# Side-chain changes in a minibinder against a Flavobacterium outer membrane protein

The target is an outer membrane beta-barrel protein from Flavobacterium, and the sequence used here may represent only one domain.

Target sequence: MKTIKIFFIITILFTLSANSQITKENWMVGGSANFNNSNSVNSNGNITGSGNGVQIYPNIGYFVYDKFAVGVSAGFSYGKPSSTPSNTSFGLSPFVRYYFLKPDKLINVLAEASYGYNISKVQGNSNTFDSRGYKIKAGPVLYFNSSVGLELTLNYNSSNSDGNTYNYFQAGFGFQIHLKK

The site is a largely hydrophobic stretch of beta strands, bordered by lysine-bearing loops. The binder is a 69-residue, three-helix miniprotein.

Starting binder sequence: GESALQKLIELFAQIMANGGNVTKEQVIQLLSAFLEMLEEILDDDDDDDDEEDARALIKIIKSIIKSMQ

Predicted structure:
Amino acid sequence: MKTIKIFFIITILFTLSANSQITKENWMVGGSANFNNSNSVNSNGNITGSGNGVQIYPNIGYFVYDKFAVGVSAGFSYGKPSSTPSNTSFGLSPFVRYYFLKPDKLINVLAEASYGYNISKVQGNSNTFDSRGYKIKAGPVLYFNSSVGLELTLNYNSSNSDGNTYNYFQAGFGFQIHLKK
Amino acid sequence: GESALQKLIELFAQIMANGGNVTKEQVIQLLSAFLEMLEEILDDDDDDDDEEDARALIKIIKSIIKSMQ
Repeated sequence: MKTIKIFFIITILFTLSANSQITKENWMVGGSANFNNSNSVNSNGNITGSGNGVQIYPNIGYFVYDKFAVGVSAGFSYGKPSSTPSNTSFGLSPFVRYYFLKPDKLINVLAEASYGYNISKVQGNSNTFDSRGYKIKAGPVLYFNSSVGLELTLNYNSSNSDGNTYNYFQAGFGFQIHLKK
Repeated sequence: GESALQKLIELFAQIMANGGNVTKEQVIQLLSAFLEMLEEILDDDDDDDDEEDARALIKIIKSIIKSMQ
């Protein structure tokens, strides 16, 4: 009887340690990065524009309930269209995030919604430009251990700048380090 | 179980090799692989609590795929 209780308690403790990543009051710190090099083409297949860019998104989050986190992401972007001046941007994006499976899964599923406000500057232009929009992303998270998860997400972006709206899908890659309270 | 996750990882690697931009066809492929992965996880899982949330997500993803076709 006592040996069985001790084994059960040890098993529970191991399980709790294994699934502490997304439990209430834990913090998460992580980030993502995206690259793009693309050409704009018209319906005839002619290139109308091209560009390269990099975006880096550090974030911090807090689990207000099991499987549910709120947080903020900062964004930093640099883009260089081939025939126009470079641009840089900085933004802040509050987010909410939900994990759909139990905390002890090695493969989990997340969805995140965020709203961002960004300020951009084009080299050689004295004005700043702002944009705002939302992102909805979802995908698997692969846990290597009780603290570190790798995320692969499909992102839907809707951004508005100066009255123009841009909607697009993007593949995202990121990681989160979970800090047990 | 692993084949759906492998498909998803392979699609992701192809997209990232091409600069991270996705075509409409690649979005459908990613969503379809994600559905397959979710269904495999639910088939192996005996816990009904996970099932309700994940099945709602499956319905949403199926609706999105249909709307894109």

Binder helices 1 and 2 lie against the strands, while an acidic loop and helix 3 approach the region around target Y98, F100, K102 and K105. All structures and outcomes are computed, not measured, with each mutation's effect inferred from how a prediction model rates the interface. Every step mutates the current lead, initially the starting binder, and is compared with it.

## Step 1. M68L

Binder M68, near the end of helix 3, only grazes target F169. Computed binding is essentially unchanged with leucine, and the mutation is not kept. L68 has no consistent contact with the target, which suggests that the methionine's marginal contact contributes little.

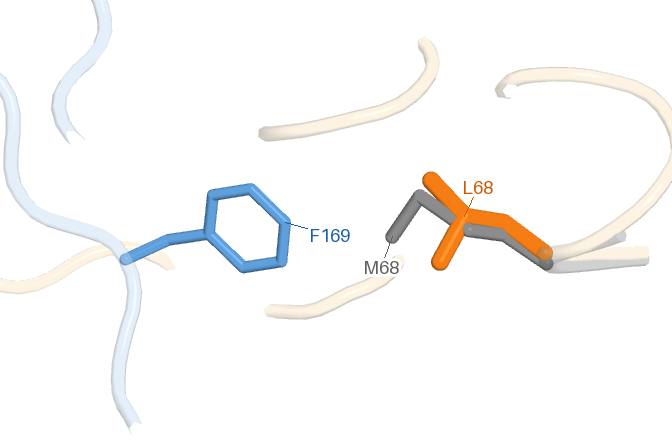
M68L beside target F169, with the old side chain in gray, the new one in orange and the target in blue. Each close-up shows one of several predicted models, with close polar atoms joined by dashes; the description keeps to bonds found in a majority of the models.

## Step 2. M37L

In binder helix 2, M37 rests against target P140. The predicted effect of M37L is neutral, so methionine stays. Leucine makes the same contact, and either medium-sized hydrophobic side chain appears able to cover the proline ring.

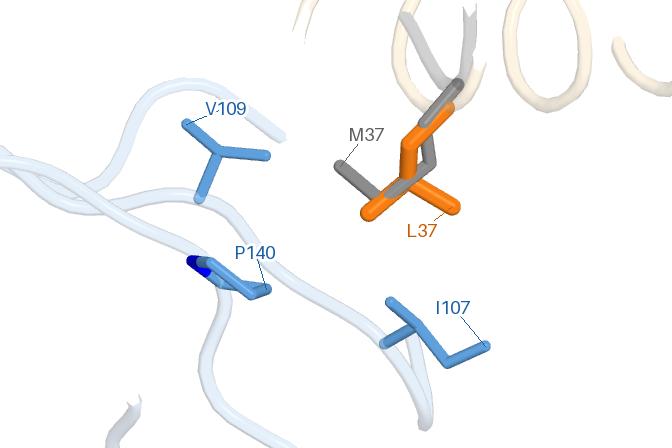
M37L with target I107, V109 and P140.

## Step 3. F12T, D45A and L57Y

Binder F12 in helix 1 covers target L152, T153, A171 and G172. D45 in the acidic loop forms a salt bridge with target K105, and L57 in helix 3 touches target F100. The triple mutant is predicted to bind far worse and is discarded.

The model cannot place it reliably, so its contacts are unknown. Losing a large aromatic surface, removing a charge pair and adding a polar hydroxyl near a hydrophobic patch could each hurt, but their effects cannot be separated.

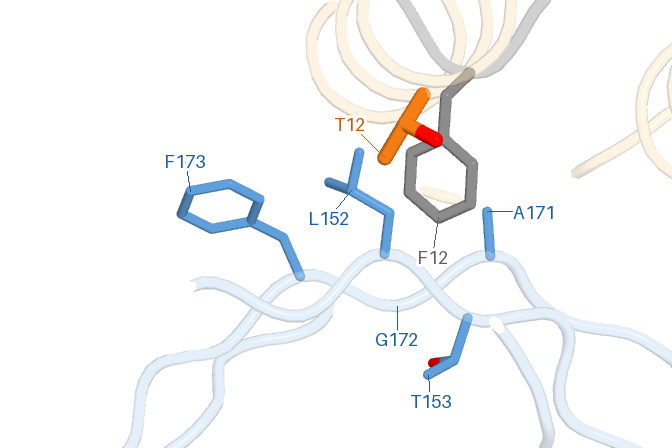
F12T with target L152, T153, A171, G172 and F173.

## Step 4. V22S and I41L

V22, in the binder loop after helix 1, contacts target F169, and I41 in helix 2 contacts target L101. With both mutated, computed binding goes down, and the current lead stands.

No dependable binding mode emerges. Serine removes nonpolar surface, whereas leucine keeps it but moves the branch point of the side chain. This step alone does not show which change matters.

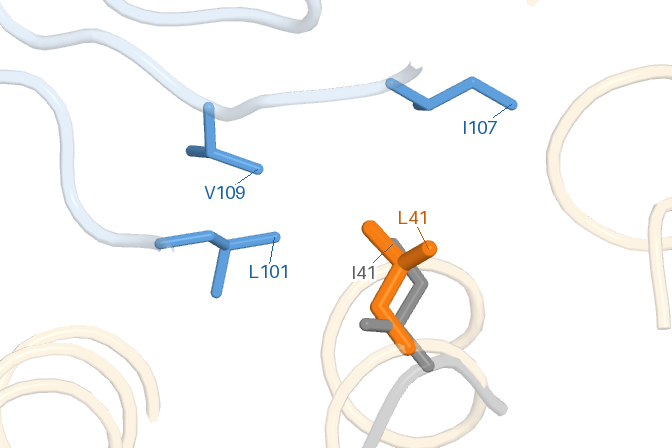
I41L with target L101, I107 and V109.

## Step 5. L5Y and V27H

Binder L5 in helix 1 lies against target I107 and L142, while V27 in helix 2 meets target L154 and F169. The pair of mutations underperforms by a wide margin in silico and is dropped.

The variant's placement is too uncertain for contacts to be assigned. Both mutations put a larger, more polar ring where an aliphatic side chain met hydrophobic residues. Crowding or poorly satisfied polar groups at either position could be responsible.

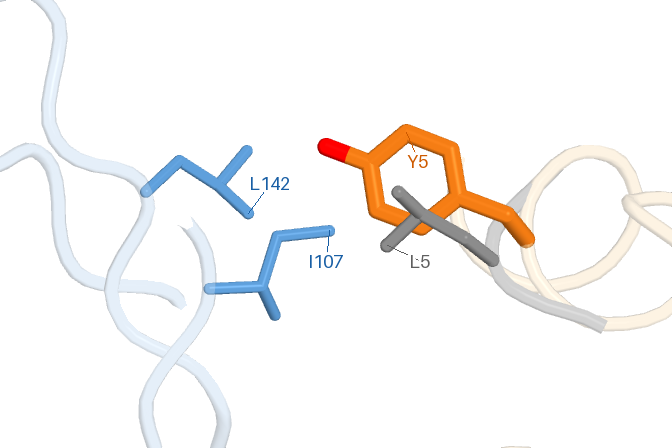
L5Y near target I107 and L142, with the variant laid onto the earlier design's pose.

## Step 6. E2R

Binder E2, at the N-terminus, has no lasting contact with the target. Reversing its charge leaves computed binding about level, and E2R is not retained.

R2 does not engage the target either, which probably explains the tolerance. Elsewhere, binder N21 gains a hydrogen bond to the backbone of target N37 and binder V22 reaches target Q170, with no evident benefit.

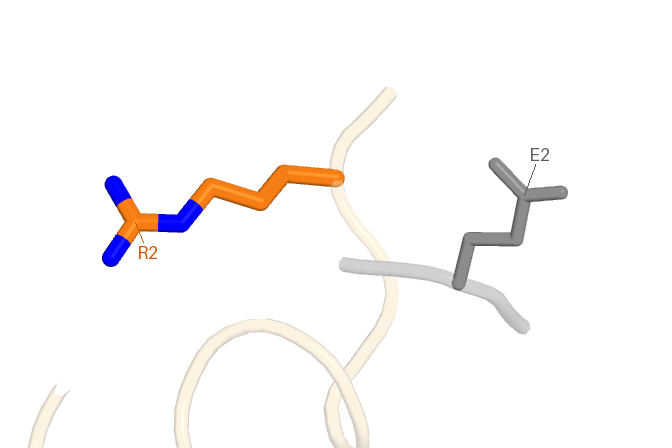
E2R, with the old binder laid onto the new pose and no target residue close enough to draw.

## Step 7. L8Y, L38I and D53P

Binder L8 in helix 1 touches target P140, and L38 in helix 2 touches target V109. D53 in helix 3 forms a salt bridge with target K67 and both contacts and hydrogen-bonds to target Y98. The variant is predicted to bind better and becomes the current lead, carrying all three mutations forward.

Y8 keeps P140, extends to target L152 and hydrogen-bonds to that residue's backbone. I38 still meets V109, while P53 stays against Y98 without the aspartate's polar interactions. Other binder residues also gain partners on the target: L30 meets L154, F34 meets A138, and D45 pairs with K102.

Tyrosine plausibly helps by combining a broad ring with a well-placed hydroxyl, and proline may steady the beginning of helix 3. No single mutation can be credited, however.

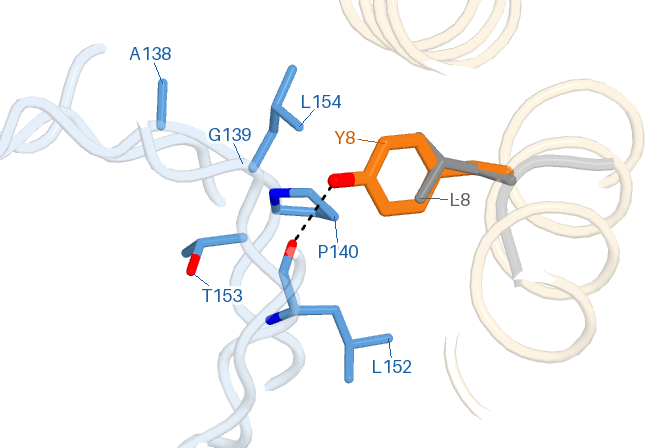
L8Y with target A138, G139, P140, L152, T153 and L154.

## Step 8. D45E

Binder D45 now forms salt bridges with target K102 and K105. Lengthening it to glutamate makes no clear difference to computed binding, so aspartate remains.

E45 pairs only with K105, and binder D47 loses its side-on contact with K102. The loop seems to tolerate some rearrangement when its negative charge is preserved.

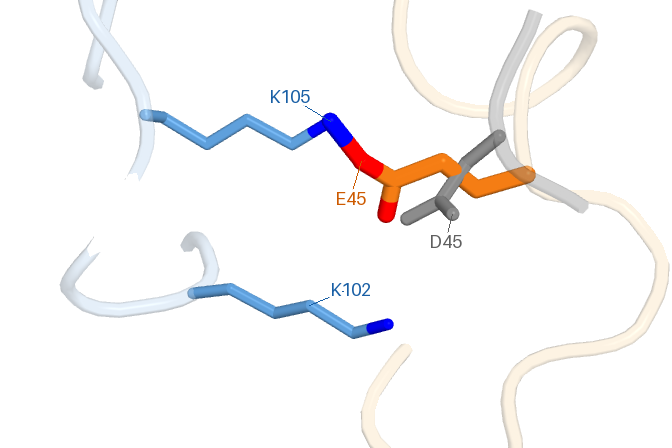
D45E with target K102 and K105.

## Step 9. L57F

Binder L57 in helix 3 contacts target F100. The phenylalanine variant performs about as well as the current lead in silico and is not adopted at this step.

F57 keeps F100 and reaches target V109 and A111, while binder F12 picks up target F173. There is evidently room for a ring here, but the wider contact does not by itself improve the prediction.

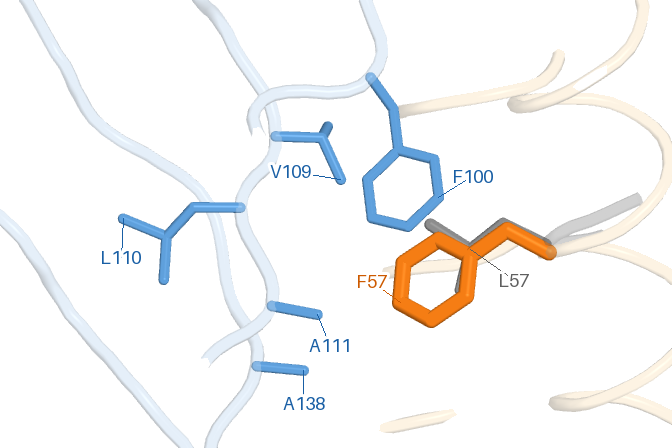
L57F with target F100, V109, L110, A111 and A138.

## Step 10. P53V

Binder P53 sits against the ring of target Y98. The predicted effect of replacing it with valine is negative, and proline is retained.

V53 touches both Y98 and target F100, and binder F12 gains target F173, so the contacts do not explain the decline. One possibility is that proline's restricted backbone suits the junction between the acidic loop and helix 3.

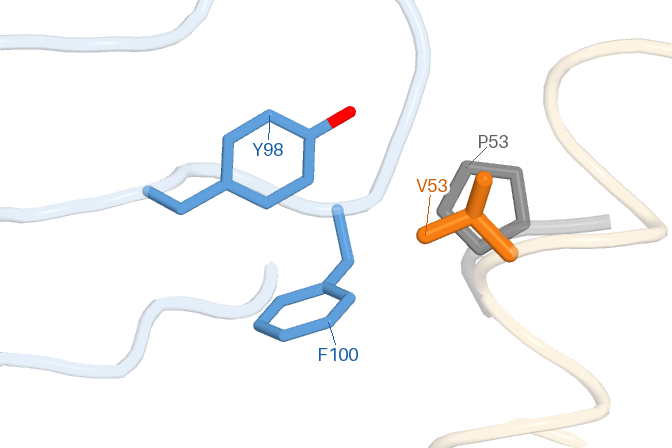
P53V with target Y98 and F100.

## Step 11. V27A

Binder V27 in helix 2 lies against target L154 and F169. With alanine in its place, computed binding goes up, and this variant becomes the current lead.

A27 keeps both partners, and the nearby binder V22 adds contacts with target L154, Q170 and A171. The smaller side chain probably lets the adjoining loop settle closer to the strands. A tight space would also fit the result with histidine in step 5, although L5Y accompanied that mutation.

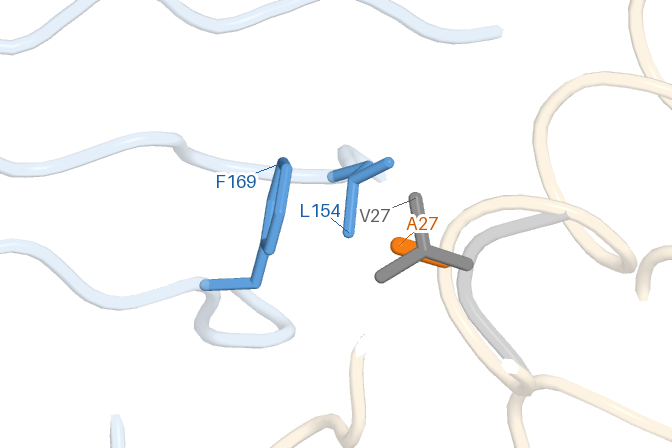
V27A with target L154 and F169.

## Step 12. K66E

K66, late in binder helix 3, makes no persistent target contact. The charge reversal is predicted to bind about equally well and is left out. E66 likewise finds no partner, so charge seems to matter little at this position away from the interface.

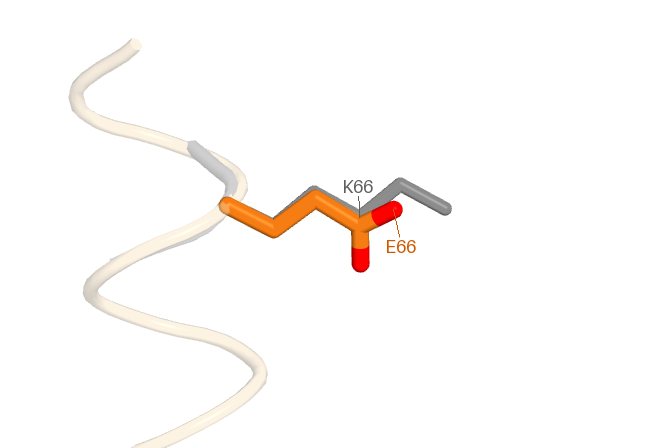
K66E, with the old binder laid onto the new pose and no target residue near enough to show.

## Step 13. V22S, F34L and L57F

Binder V22 now contacts target L154, F169, Q170 and A171. F34 in helix 2 covers target V109, A138, G139 and P140, and L57 touches target F100. Together the mutations have no appreciable predicted effect, and the current lead is unchanged.

S22 loses the valine's packing but forms a backbone-to-backbone hydrogen bond with F169. L34 retains V109 and G139, F57 spans F100, V109 and A111, and binder I15 gains target A171. The level result could conceal opposing effects.

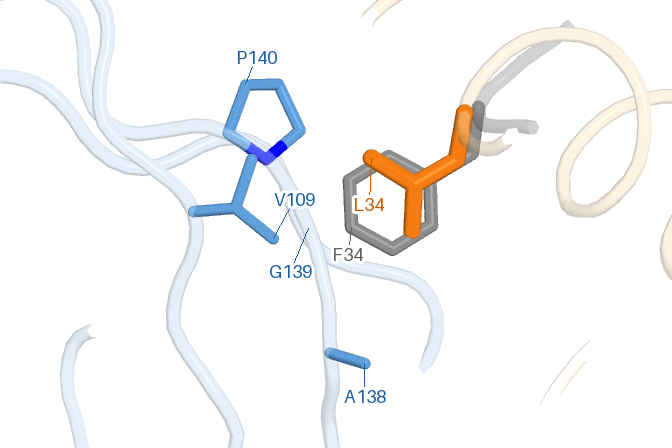
F34L with target V109, A138, G139 and P140.

## Step 14. F34L and L57F

The same mutations at binder F34 and L57 are made with V22 left intact. The old side chains again meet the target around V109 and P140, and at F100, respectively. This variant outperforms the current lead in silico and replaces it.

L34 contacts target V109, A138 and G139 but gives up P140, while F57 contacts target F100, V109 and A111. Because both border V109, shrinking one may make better room for the other's ring. This is an inference, since F34L is never tested alone and step 9 used an earlier lead.

The variant differs from that of step 13 only at position 22. Serine there cancels the predicted gain, probably by sacrificing hydrophobic packing, which is also consistent with step 4.

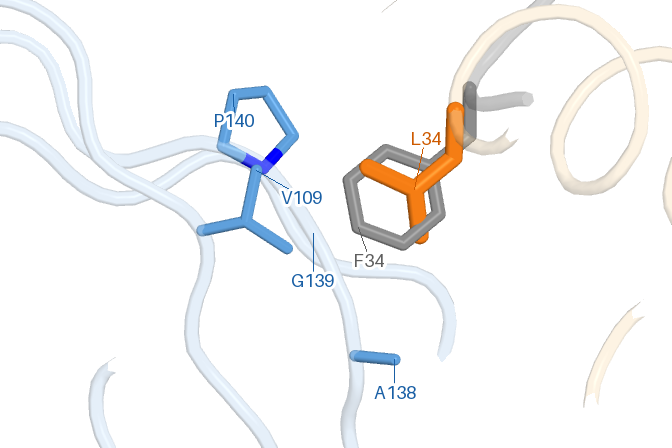
F34L shown against target V109, A138, G139 and P140.

## Step 15. F12L

Binder F12 in helix 1 spreads over target L152, T153, A171 and G172. The leucine variant is predicted to bind worse, so phenylalanine stays.

L12 keeps L152 and A171 but loses T153 and G172. New contacts of binder I9 with target L152 and binder I41 with target K105 do not compensate. Small residues such as A171 and G172 leave a shallow surface that a flat ring probably covers better, an explanation that also fits the F12T-containing variant of step 3.

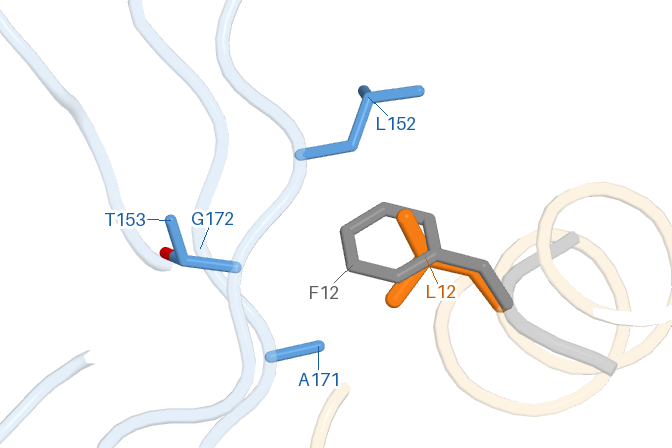
F12L with target L152, T153, A171 and G172.

## Final design

The best design overall is that of step 14, which carries L8Y, V27A, F34L, L38I, D53P and L57F. It is predicted to bind far better than the starting binder, and its interface is modelled with confidence.

Final binder sequence: GESALQKYIELFAQIMANGGNVTKEQAIQLLSALLEMIEEILDDDDDDDDEEPARAFIKIIKSIIKSMQ

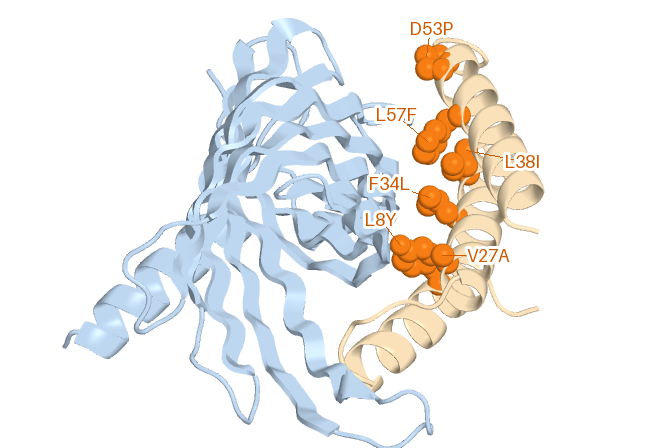
The final complex, with the target in pale blue, the binder in pale orange and side chains that differ from the start as orange spheres.

## What the target wants from a binder

The predictions favor hydrophobic side chains matched in size to the strand surface. The clearest preferences in the binder are phenylalanine at 12 over target A171 and G172, valine at 22 and a small alanine at 27 beside target L154 and F169, and proline at 53 against target Y98. L34 and F57 are favored as a pair around target V109. Y8, with its hydrogen bond to the backbone of target L152, is supported only as part of a combined change.

Binder L5, M37, I38 and I41 extend the nonpolar face, with leucine equally acceptable at 37. At the edges of the modelled interface, binder D45 and D47 pair with the lysines of the target's K102–K105 loop, and binder G19, G20 and N21 hydrogen-bond to the target backbone at N37 and A171.

The predictions argue against shrinking F12, putting serine at 22 or valine at 53, and introducing bulky polar rings at 5 and 27 together. The changes tried at binder positions 2, 66 and 68 make little difference, and added contacts alone do not guarantee better computed binding.